Engineer: The target is diadenosine tetraphosphate hydrolase from Candidatus Shapirobacteria.

Target sequence: MDDCIFCKIVKGDIPCYKVYEDDKYLGFLDIKPLNIGNSLLIPKDHHHWVYDVPNFGQYFEIAKKIALETKNIVNAEAVSFLTLGYEVPHAHIRIIPRFPNDLHTHGIDTNLIVNQSKEDFVEISAKIFNLLK

Starting minibinder sequence: QYKTFIFYDKDNPIPVIIEYESLEALKKMIESFVENPIESKFQKGLFRALIEEGEELGMDEKFIKKYKKKLASQ

Predicted complex (target, then binder):
């Protein structure tokens, strides 16, 4: 899709803080994170919904690998996966670190965006990427 | 619609929330596991959770039986 922001990121037309890449998937930090270290995992091929992605189990297995490294790096107590996302019609798994008393007390609220410094974007993404390389 | 389930990685809970818009979408997710090997306890747990959601929502009994059999063979 020529107007898909995630397709533009896959092509390299829009920069991202990469955390994972292989021939089928790209993982990167969300620039509007719901908690510190929040990332997205997308297929490189354009599929509208996560359930359209071939090998659904592998897709989530890779998300789990990212989640476990992220959890340790940011000292989260847990990680949640969320596939709710109508804003961009390109499949994405939101990989959301969870902290004691975070603002998501009644479930994940996609409007509750936290402040994450550019230094943290660079540091967190580099650490995750190098561990999953 | 969505399904929430919890996996454990050495006592660390991993809540998984999957949104789908129809029973057909849920069916597609379940069917993906037939075409591909199940390579981990996490994938097996995900497969089980999706089958259970389909059964709870009244998905076709022959479909559910088929995939429960696939699950049991893993």
């Amino acid at each position: 899709m020529d107007d898909c922001i995630f397709c533009k990121i896959v092509k390299g037309d829009i920069p991202c803080y990469k955390v994972y890449e292989d021939d089928k998937y790209l993982g990167f930090l969300d620039i509007k994170p719901l908690n510190i270290g929040n990332s997205l995992l997308i297929p490189k091929d354009h599929h509208h919904w996560v359930y359209d992605v071939p090998n659904f189990g592998q897709y989530f297995e890779i998300a789990k690998k990212i989640a476990l490294e992220t959890k340790n790096i940011v000292n989260a107590e847990a990680v949640s996966f969320l596939t709710l996302g109508y804003e961009v019609p390109h499949a994405h798994i939101r990989i959301i670190p969870r902290f004691p008393n975070d603002l998501h007390t009644h479930g994940i609220d996609t409007n509750l965006i936290v402040n994450q410094s550019k230094e943290d974007f660079v540091e967190i993404s580099a650490k995750i990427f190098n561990l999953l390389k | 619609q969505y399904k929430t389930f919890i996996f454990y990685d050495k006592d660390n809970p991993i809540p998984v929330i999957i949104e789908y818009e129809s029973l057909e979408a849920l069916k597609k997710m379940i069917e993906s596991f037939v075409e591909n090997p199940i390579e981990s306890k996490f994938q097996k747990g995900l497969f089980r959770a999706l089958i259970e959601e389909g059964e709870e929502l009244g998905m076709d009994e022959k479909f559910i039986k088929k995939y429960k059999k696939k699950l049991a063979s893993q």

Analyst: All structures and binding effects here are computed predictions, with no experimental measurement behind them.

Engineer: What does p.Ala25Glu do in the binder's first helix?

Analyst: It is predicted to be harmless, with no real gain. Alanine rests against the target's Tyr51, and glutamate does the same, so the extra length and charge seem to add little. The starting design remains the current lead.

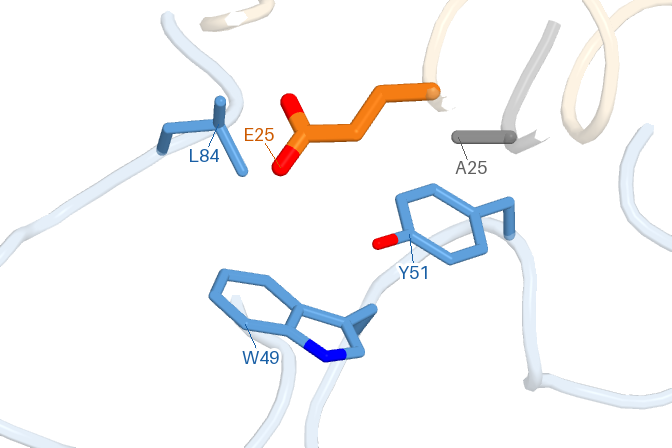
The p.Ala25Glu site is shown with target Trp49, Tyr51 and Leu84, with the old side chain gray, the new one orange and target residues blue. In every panel, a dashed line is a polar contact in that particular model; a bond that most other predictions lack is treated as absent in the text.

Engineer: How about p.Tyr20Phe in the second strand, with p.Phe42Tyr and p.Leu50Tyr in the second helix?

Analyst: That set is predicted to be very harmful and is dropped. In the current lead, binder Tyr20 grazes target Tyr51, binder Phe42 lies against target Phe60, Glu61 and Lys64, and binder Leu50 meets target Phe56. The variant cannot be placed reliably. Tyrosines might crowd the hydrophobic contacts, but no single mutation can be blamed.

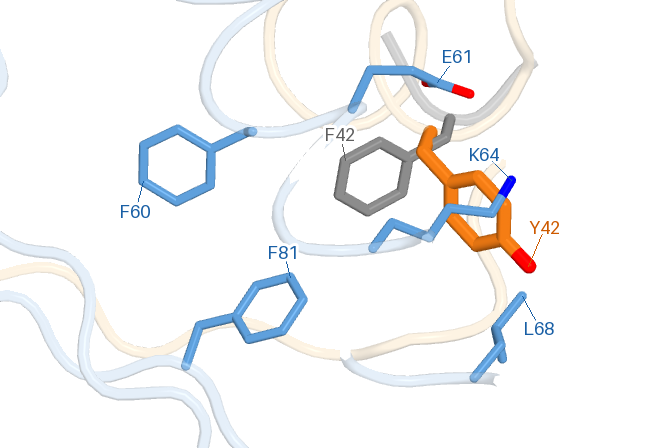
Here p.Phe42Tyr is overlaid on the earlier pose, near target Phe60, Glu61 and Lys64.

Engineer: What if p.Glu19Arg and p.Tyr20Lys come with p.Phe42Gln?

Analyst: Together they are predicted to be severely harmful, so none stays. Binder Glu19 normally hydrogen-bonds to target Thr83 and Tyr86 and touches Leu84. With no dependable pose for the variant, I can only suggest that the strand's new positive charges, the lost aromatic rings, or both are responsible.

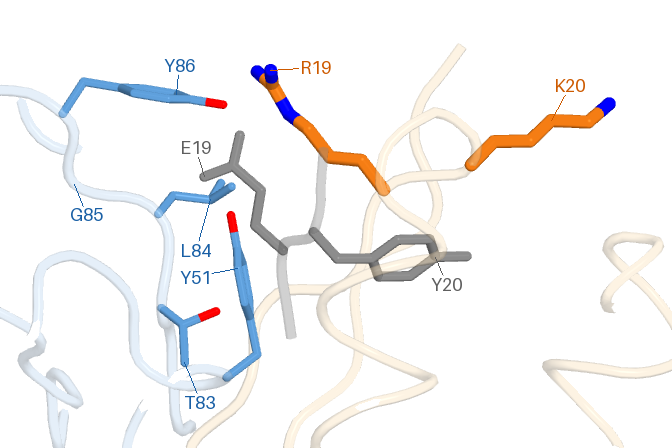
Mutations p.Glu19Arg and p.Tyr20Lys are laid onto the earlier pose beside target Tyr51, Thr83, Leu84 and Tyr86.

Engineer: And p.Ile17Leu alone, on that same strand?

Analyst: This one is predicted to be harmless, though it earns no place in the current lead. Binder Ile17 makes backbone hydrogen bonds with target Phe81 and Thr83 and leans on Leu82. Leucine retains only the Phe81 bond, and the contacts don't explain why that costs so little.

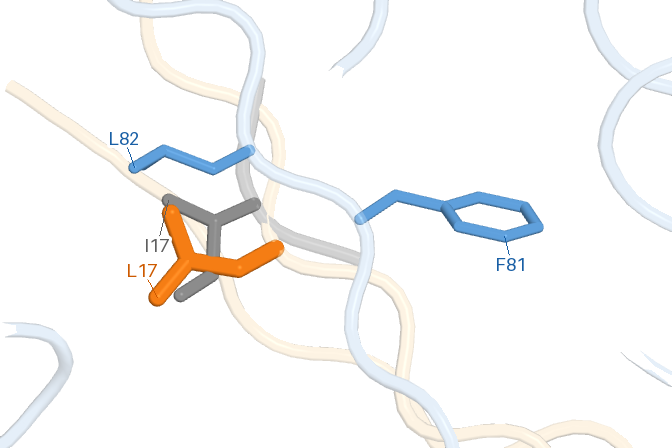
The p.Ile17Leu site appears with target Phe81 and Leu82.

Engineer: What happens with p.Asn12Asp, in the loop before the strand?

Analyst: It is predicted to be helpful, and this design becomes the current lead. Binder Asn12 hydrogen-bonds to target Lys71, whereas aspartate just brushes target Lys64 and Leu68. A negative charge near lysine may be favorable, but such light contact is a thin explanation.

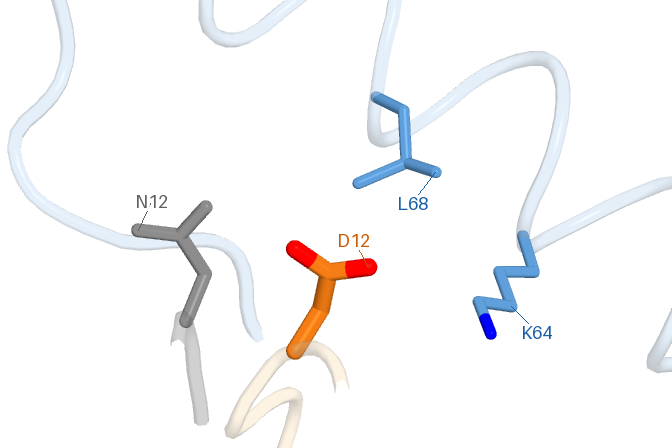
Target Lys64 and Leu68 are drawn beside p.Asn12Asp, with the old binder laid onto the new pose.

Engineer: How does a round combining p.Ile17Leu, p.Ile18Glu and p.Phe42Ala go?

Analyst: The combination is predicted to be very harmful and is discarded. No trustworthy pose emerges. Binder Ile18 ordinarily reaches from the strand to target Phe56 and Phe60, a greasy setting for a charge, and alanine removes the binder's ring at position 42. Since p.Ile17Leu is tolerated alone, the other mutations are the likelier causes.

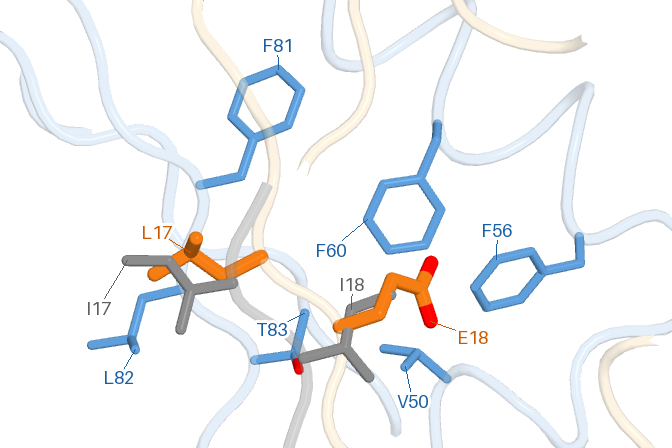
Mutations p.Ile17Leu and p.Ile18Glu are superimposed on the earlier pose with target Phe56, Phe60, Phe81 and Leu82.

Engineer: What about an aromatic residue on the strand, p.Ile17Phe?

Analyst: That is predicted to be harmless, leaving the current lead as it is. The backbone now bonds to target Val79 and Phe81 instead of Phe81 and Thr83, and packing moves from target Leu82 to Ser80. It looks like an even trade.

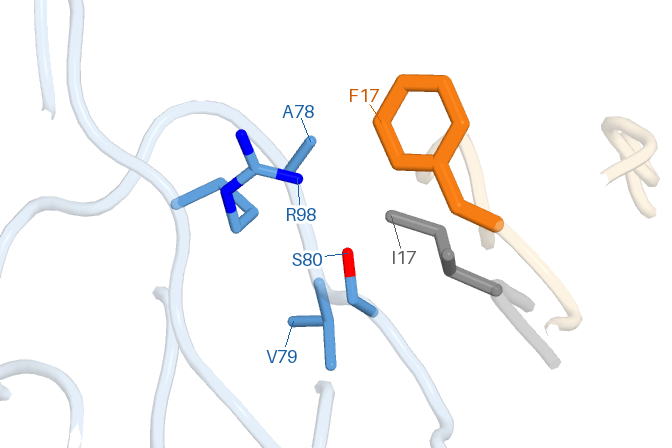
The p.Ile17Phe site is shown with target Val79, Ser80 and Arg98, with the old binder overlaid on the new pose.

Engineer: In the second helix, how does p.Gln43Arg fare?

Analyst: It is predicted to be harmful, so glutamine stays. Binder Gln43 fits against target Gly57 and Glu61, while the arginine variant has no reliable placement. Pairing with that glutamate sounds attractive, but the longer side chain may not fit so close to the target's helix.

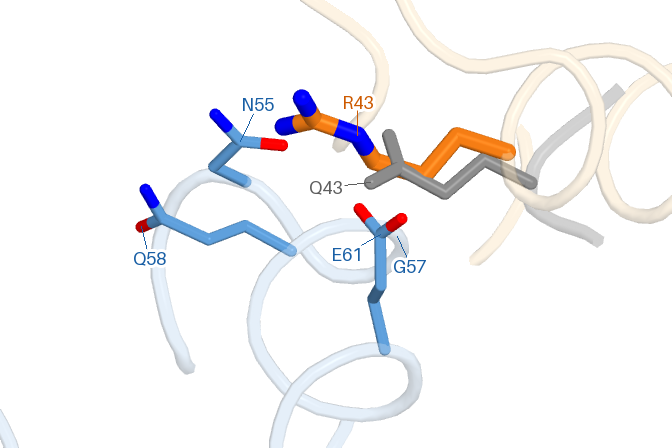
Target Asn55, Gly57, Gln58 and Glu61 are drawn around p.Gln43Arg.

Engineer: And p.Ser40Val, in the loop just before that helix?

Analyst: Valine is predicted to be strongly harmful and is not kept. Binder Ser40 hydrogen-bonds to target Glu61, and valine has no hydroxyl to offer that carboxylate. Losing the bond is a plausible cause, although the variant's pose is too uncertain to confirm it.

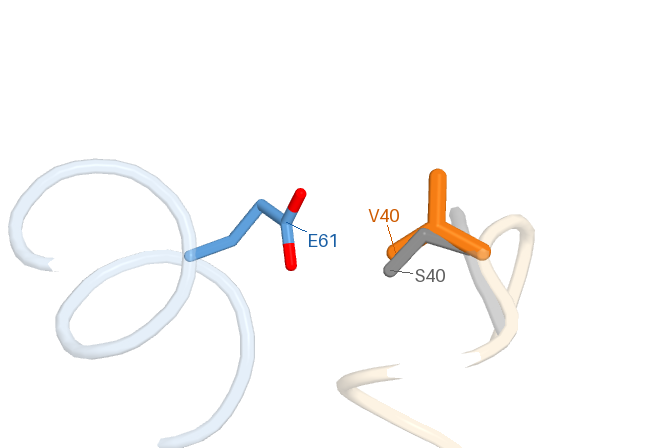
The p.Ser40Val site is shown beside target Glu61.

Engineer: What comes of p.Pro15Glu, early in the second strand?

Analyst: This mutation is predicted to be very helpful and joins the current lead. Proline makes a backbone hydrogen bond with target Phe81. Glutamate keeps it, adds a backbone bond to target Val79, and hydrogen-bonds to Ser80. Nearby, binder Pro13 gains a backbone bond to target Val79 and settles against Lys71 and Ala78. Proline lacks a backbone NH, so replacing it probably lets the strands pair further. The benefit need not come from charge.

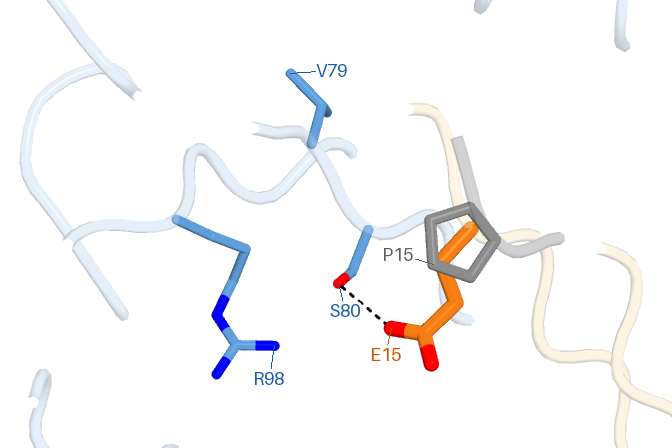
Mutation p.Pro15Glu appears with target Val79, Ser80 and Arg98.

Engineer: How do the loop mutations p.Glu21Pro and p.Ser40Thr do alongside p.Gly45Asn in the second helix?

Analyst: The trio is predicted to be helpful, and all are carried forward. Binder Glu21 only skims target Trp49 and Tyr51, while proline sits against Tyr51. Binder Thr40 preserves the hydrogen bond to target Glu61 and adds packing there. Threonine is branched like valine, which suggests that valine's problem is the missing hydroxyl. Binder position 45 has no lasting target contact either way.

Elsewhere, binder Glu35 gains contact with target Pro54 and Asn55, and binder Gln43 bonds to the backbone of target Gly57, though the binder's first helix loses some packing. The credit cannot be assigned to any one mutation.

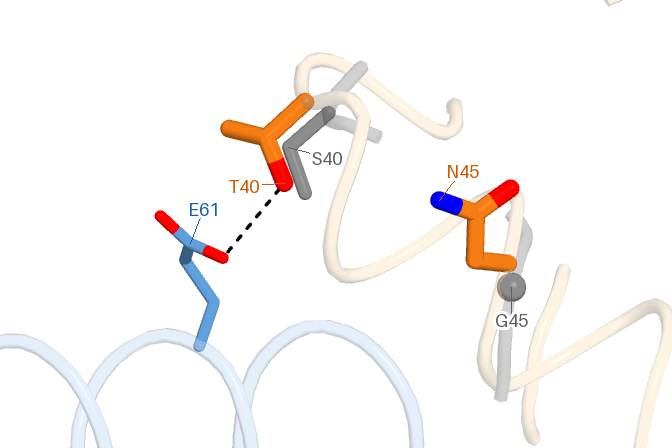
Mutations p.Ser40Thr and p.Gly45Asn are shown with target Glu61.

Engineer: What does a positive charge do in p.Ile17Lys?

Analyst: It is predicted to be harmless but no improvement, so isoleucine remains. Lysine keeps the backbone bonds to target Phe81 and Thr83 and the contact with Leu82. Its long hydrocarbon stem can presumably stand in for isoleucine.

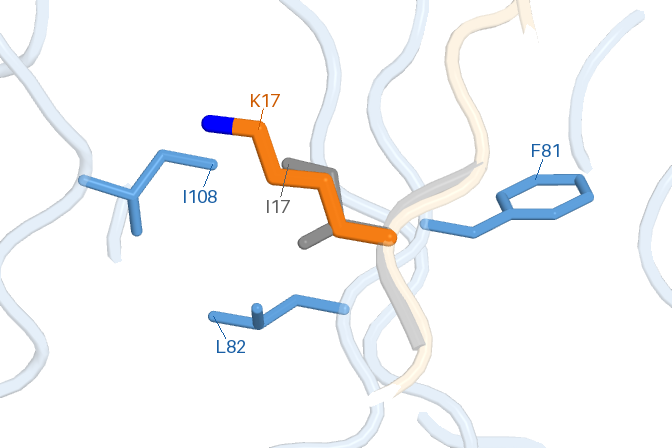
Target Phe81, Leu82 and Ile108 are drawn with p.Ile17Lys.

Engineer: And next door, p.Ile18Asn?

Analyst: Asparagine there is predicted to be harmful and is left behind. Binder Ile18 touches target Phe56, Phe60 and Thr83. Asparagine still touches Thr83 and hydrogen-bonds to it, but loses the aromatic rings. The new polar bond apparently cannot repay the lost hydrophobic packing.

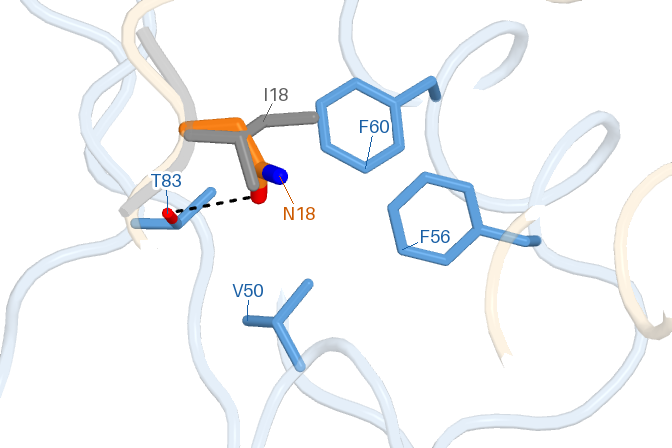
The p.Ile18Asn site appears among target Val50, Phe56, Phe60 and Thr83.

Engineer: What about p.Glu35Tyr, in the loop after the first helix?

Analyst: The swap is predicted to be harmless, and the current lead is unchanged. Binder Glu35 lies against target Pro54 and Asn55 and bonds to the latter's backbone, while tyrosine finds no stable partner. Binder Ser32 rearranges its hydrogen bonds and gains packing with target Phe56, and binder Tyr20 meets target Tyr51, which may offset the loss.

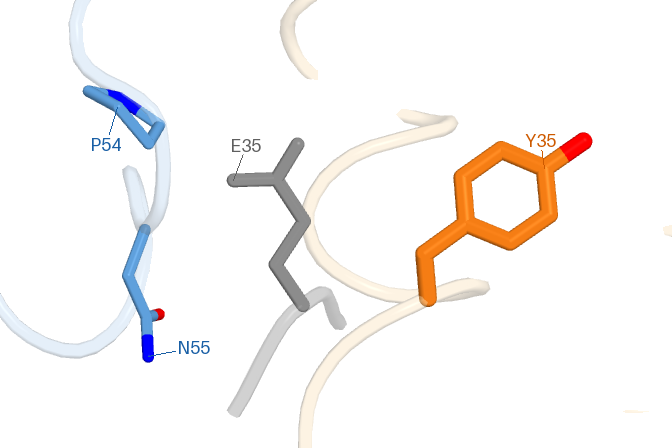
Mutation p.Glu35Tyr is shown with target Pro54 and Asn55.

Engineer: How does the polar, uncharged p.Ile17Gln compare?

Analyst: Glutamine is predicted to be harmless, without enough benefit to be adopted. The backbone bonds to target Phe81 and Thr83 persist, as does the Leu82 contact, and binder Ile14 picks up target Val79. Given the similar results for leucine, phenylalanine and lysine, side-chain identity seems to matter little here.

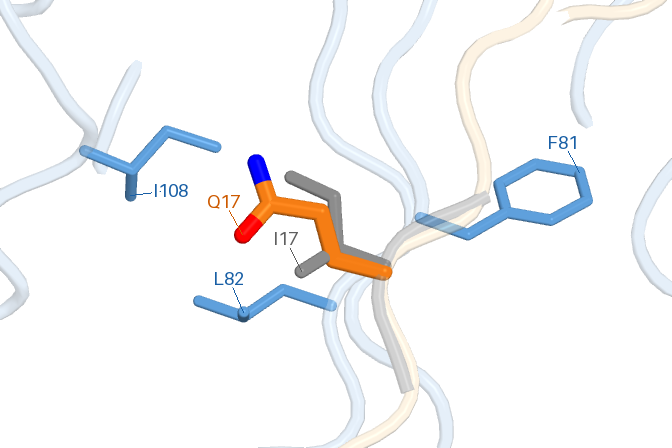
The p.Ile17Gln site is drawn beside target Phe81, Leu82 and Ile108.

Engineer: What does a round of p.Glu15Met, p.Ala25Gln and p.Leu50Trp give?

Analyst: It is predicted to be highly harmful, and none is retained. Binder Met15 keeps the backbone pairing but loses the bond to target Ser80. Binder Gln25 adds a hydrogen bond to target Tyr51, and binder Trp50 still meets target Phe56. However, the binder's Ile18, Glu19 and Pro21 lose contacts with the target's Phe56, Thr83 and Tyr51, respectively. Added bulk may be prying the interface apart, but the individual effects cannot be separated.

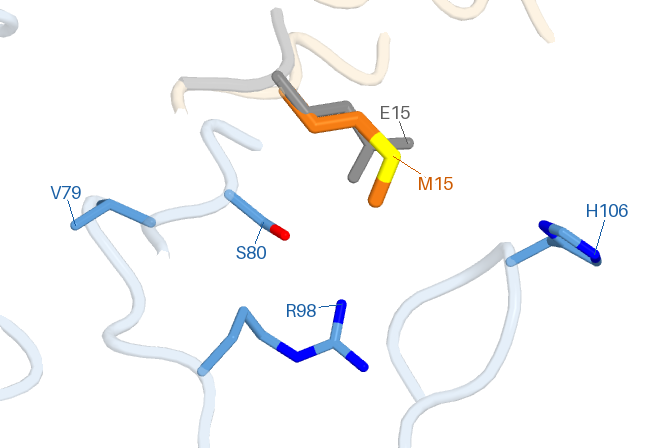
Mutation p.Glu15Met appears with target Val79, Ser80, Arg98 and His106.

Engineer: What if p.Asp12Asn restores the original loop residue?

Analyst: The reversal is predicted to be harmless, though aspartate stays in the current lead. By now binder Asp12 touches target Lys64 and Leu68 and forms a salt bridge with that lysine. Asparagine keeps only Leu68, and binder Asp9 also loses its bridge to target Lys64. The contacts don't explain the indifference; aspartate's earlier advantage may depend on the surrounding sequence.

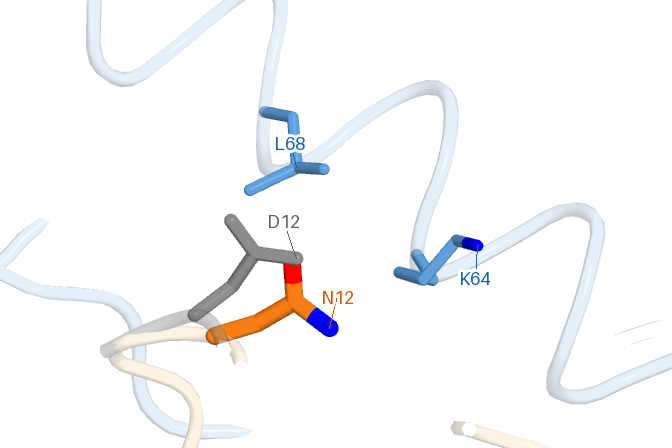
Target Lys64 and Leu68 are shown with p.Asp12Asn.

Engineer: How about p.Glu15Asp, with p.Met29Asp in the first helix and p.Leu46Lys in the second?

Analyst: These are predicted to be very harmful together and are set aside. Binder Asp15 preserves glutamate's hydrogen bonds. Binder Met29 spans target Tyr51 and Phe56, but aspartate reaches only Tyr51, and binder position 46 switches from target Phe60 to Phe56. The binder shifts, and its Asp9 and Asp12 lose contacts with target Lys64. Placing charges against the aromatic patch is a likely cause, though this round does not isolate it.

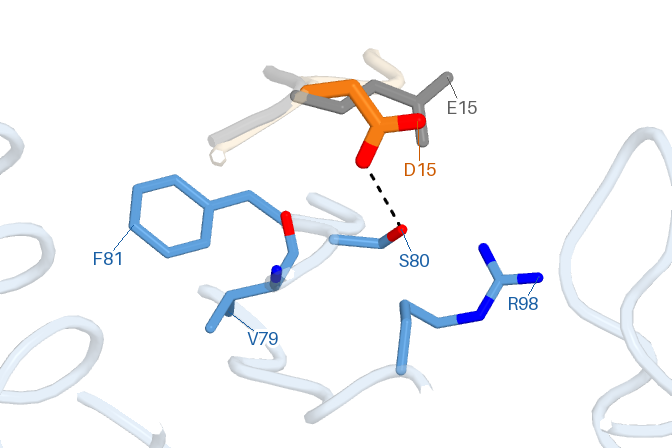
The p.Glu15Asp site appears with target Val79, Ser80, Phe81 and Arg98.

Engineer: What does p.Phe42Leu do by itself?

Analyst: It is predicted to be severely harmful, so phenylalanine stays. The ring contacts target Phe60, Glu61 and Lys64, whereas leucine reaches only Lys64. Binder Glu35 also loses its packing with target Pro54 and Asn55, and a new salt bridge from binder Glu15 to target Arg98 does not compensate. Hydrophobicity alone seems insufficient, with the ring's size and flat shape probably mattering too.

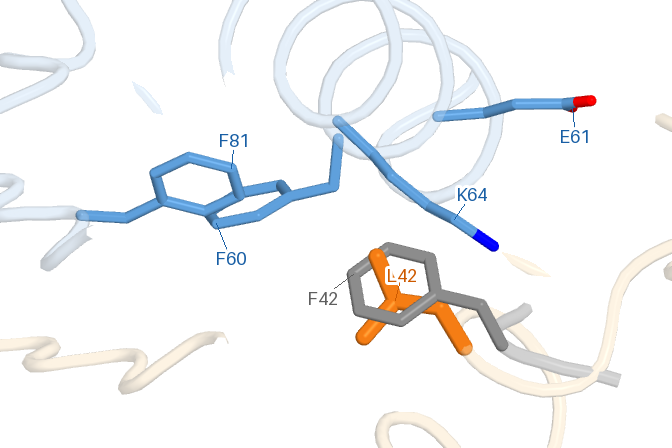
Mutation p.Phe42Leu is shown among target Phe60, Glu61, Lys64 and Phe81.

Engineer: Which design comes out best overall?

Analyst: The one carrying p.Asn12Asp, p.Pro15Glu, p.Glu21Pro, p.Ser40Thr and p.Gly45Asn. It is predicted to be far better than the start, with a confidently modelled interface.

Final sequence: QYKTFIFYDKDDPIEVIIEYPSLEALKKMIESFVENPIETKFQKNLFRALIEEGEELGMDEKFIKKYKKKLASQ

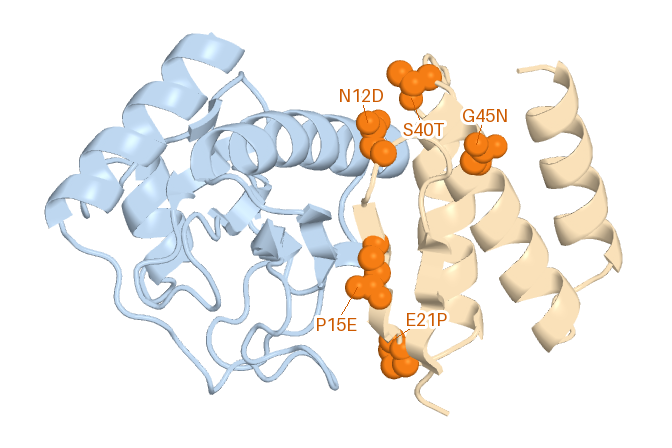
The whole final complex shows the target in pale blue and the binder in pale orange, with side chains that differ from the start as orange spheres.

Engineer: So what does this target want from a binder?

Analyst: The predictions favor backbone pairing between binder residues 13 to 19 and the target's Val79, Phe81 and Thr83. Binder position 15 does better with glutamate, which offers a backbone NH and bonds to target Ser80, than with proline, while position 17 accepts varied side chains.

They also favor hydrophobic cover for target Tyr51, Phe56 and Phe60. Single mutations support binder Ile18 and especially Phe42, while the case for Pro21, Met29, Leu46 and Leu50 rests on contacts and combined mutations. Near target Gly57 and Glu61, the preference is for a small hydroxyl side chain at binder position 40 and glutamine over arginine at 43. An acidic residue near target Lys64 may help, depending on context.

The things to avoid are polar or charged replacements facing the aromatic patch, shrinking binder Phe42, removing the hydroxyl at position 40, and enlarging several interface residues at once.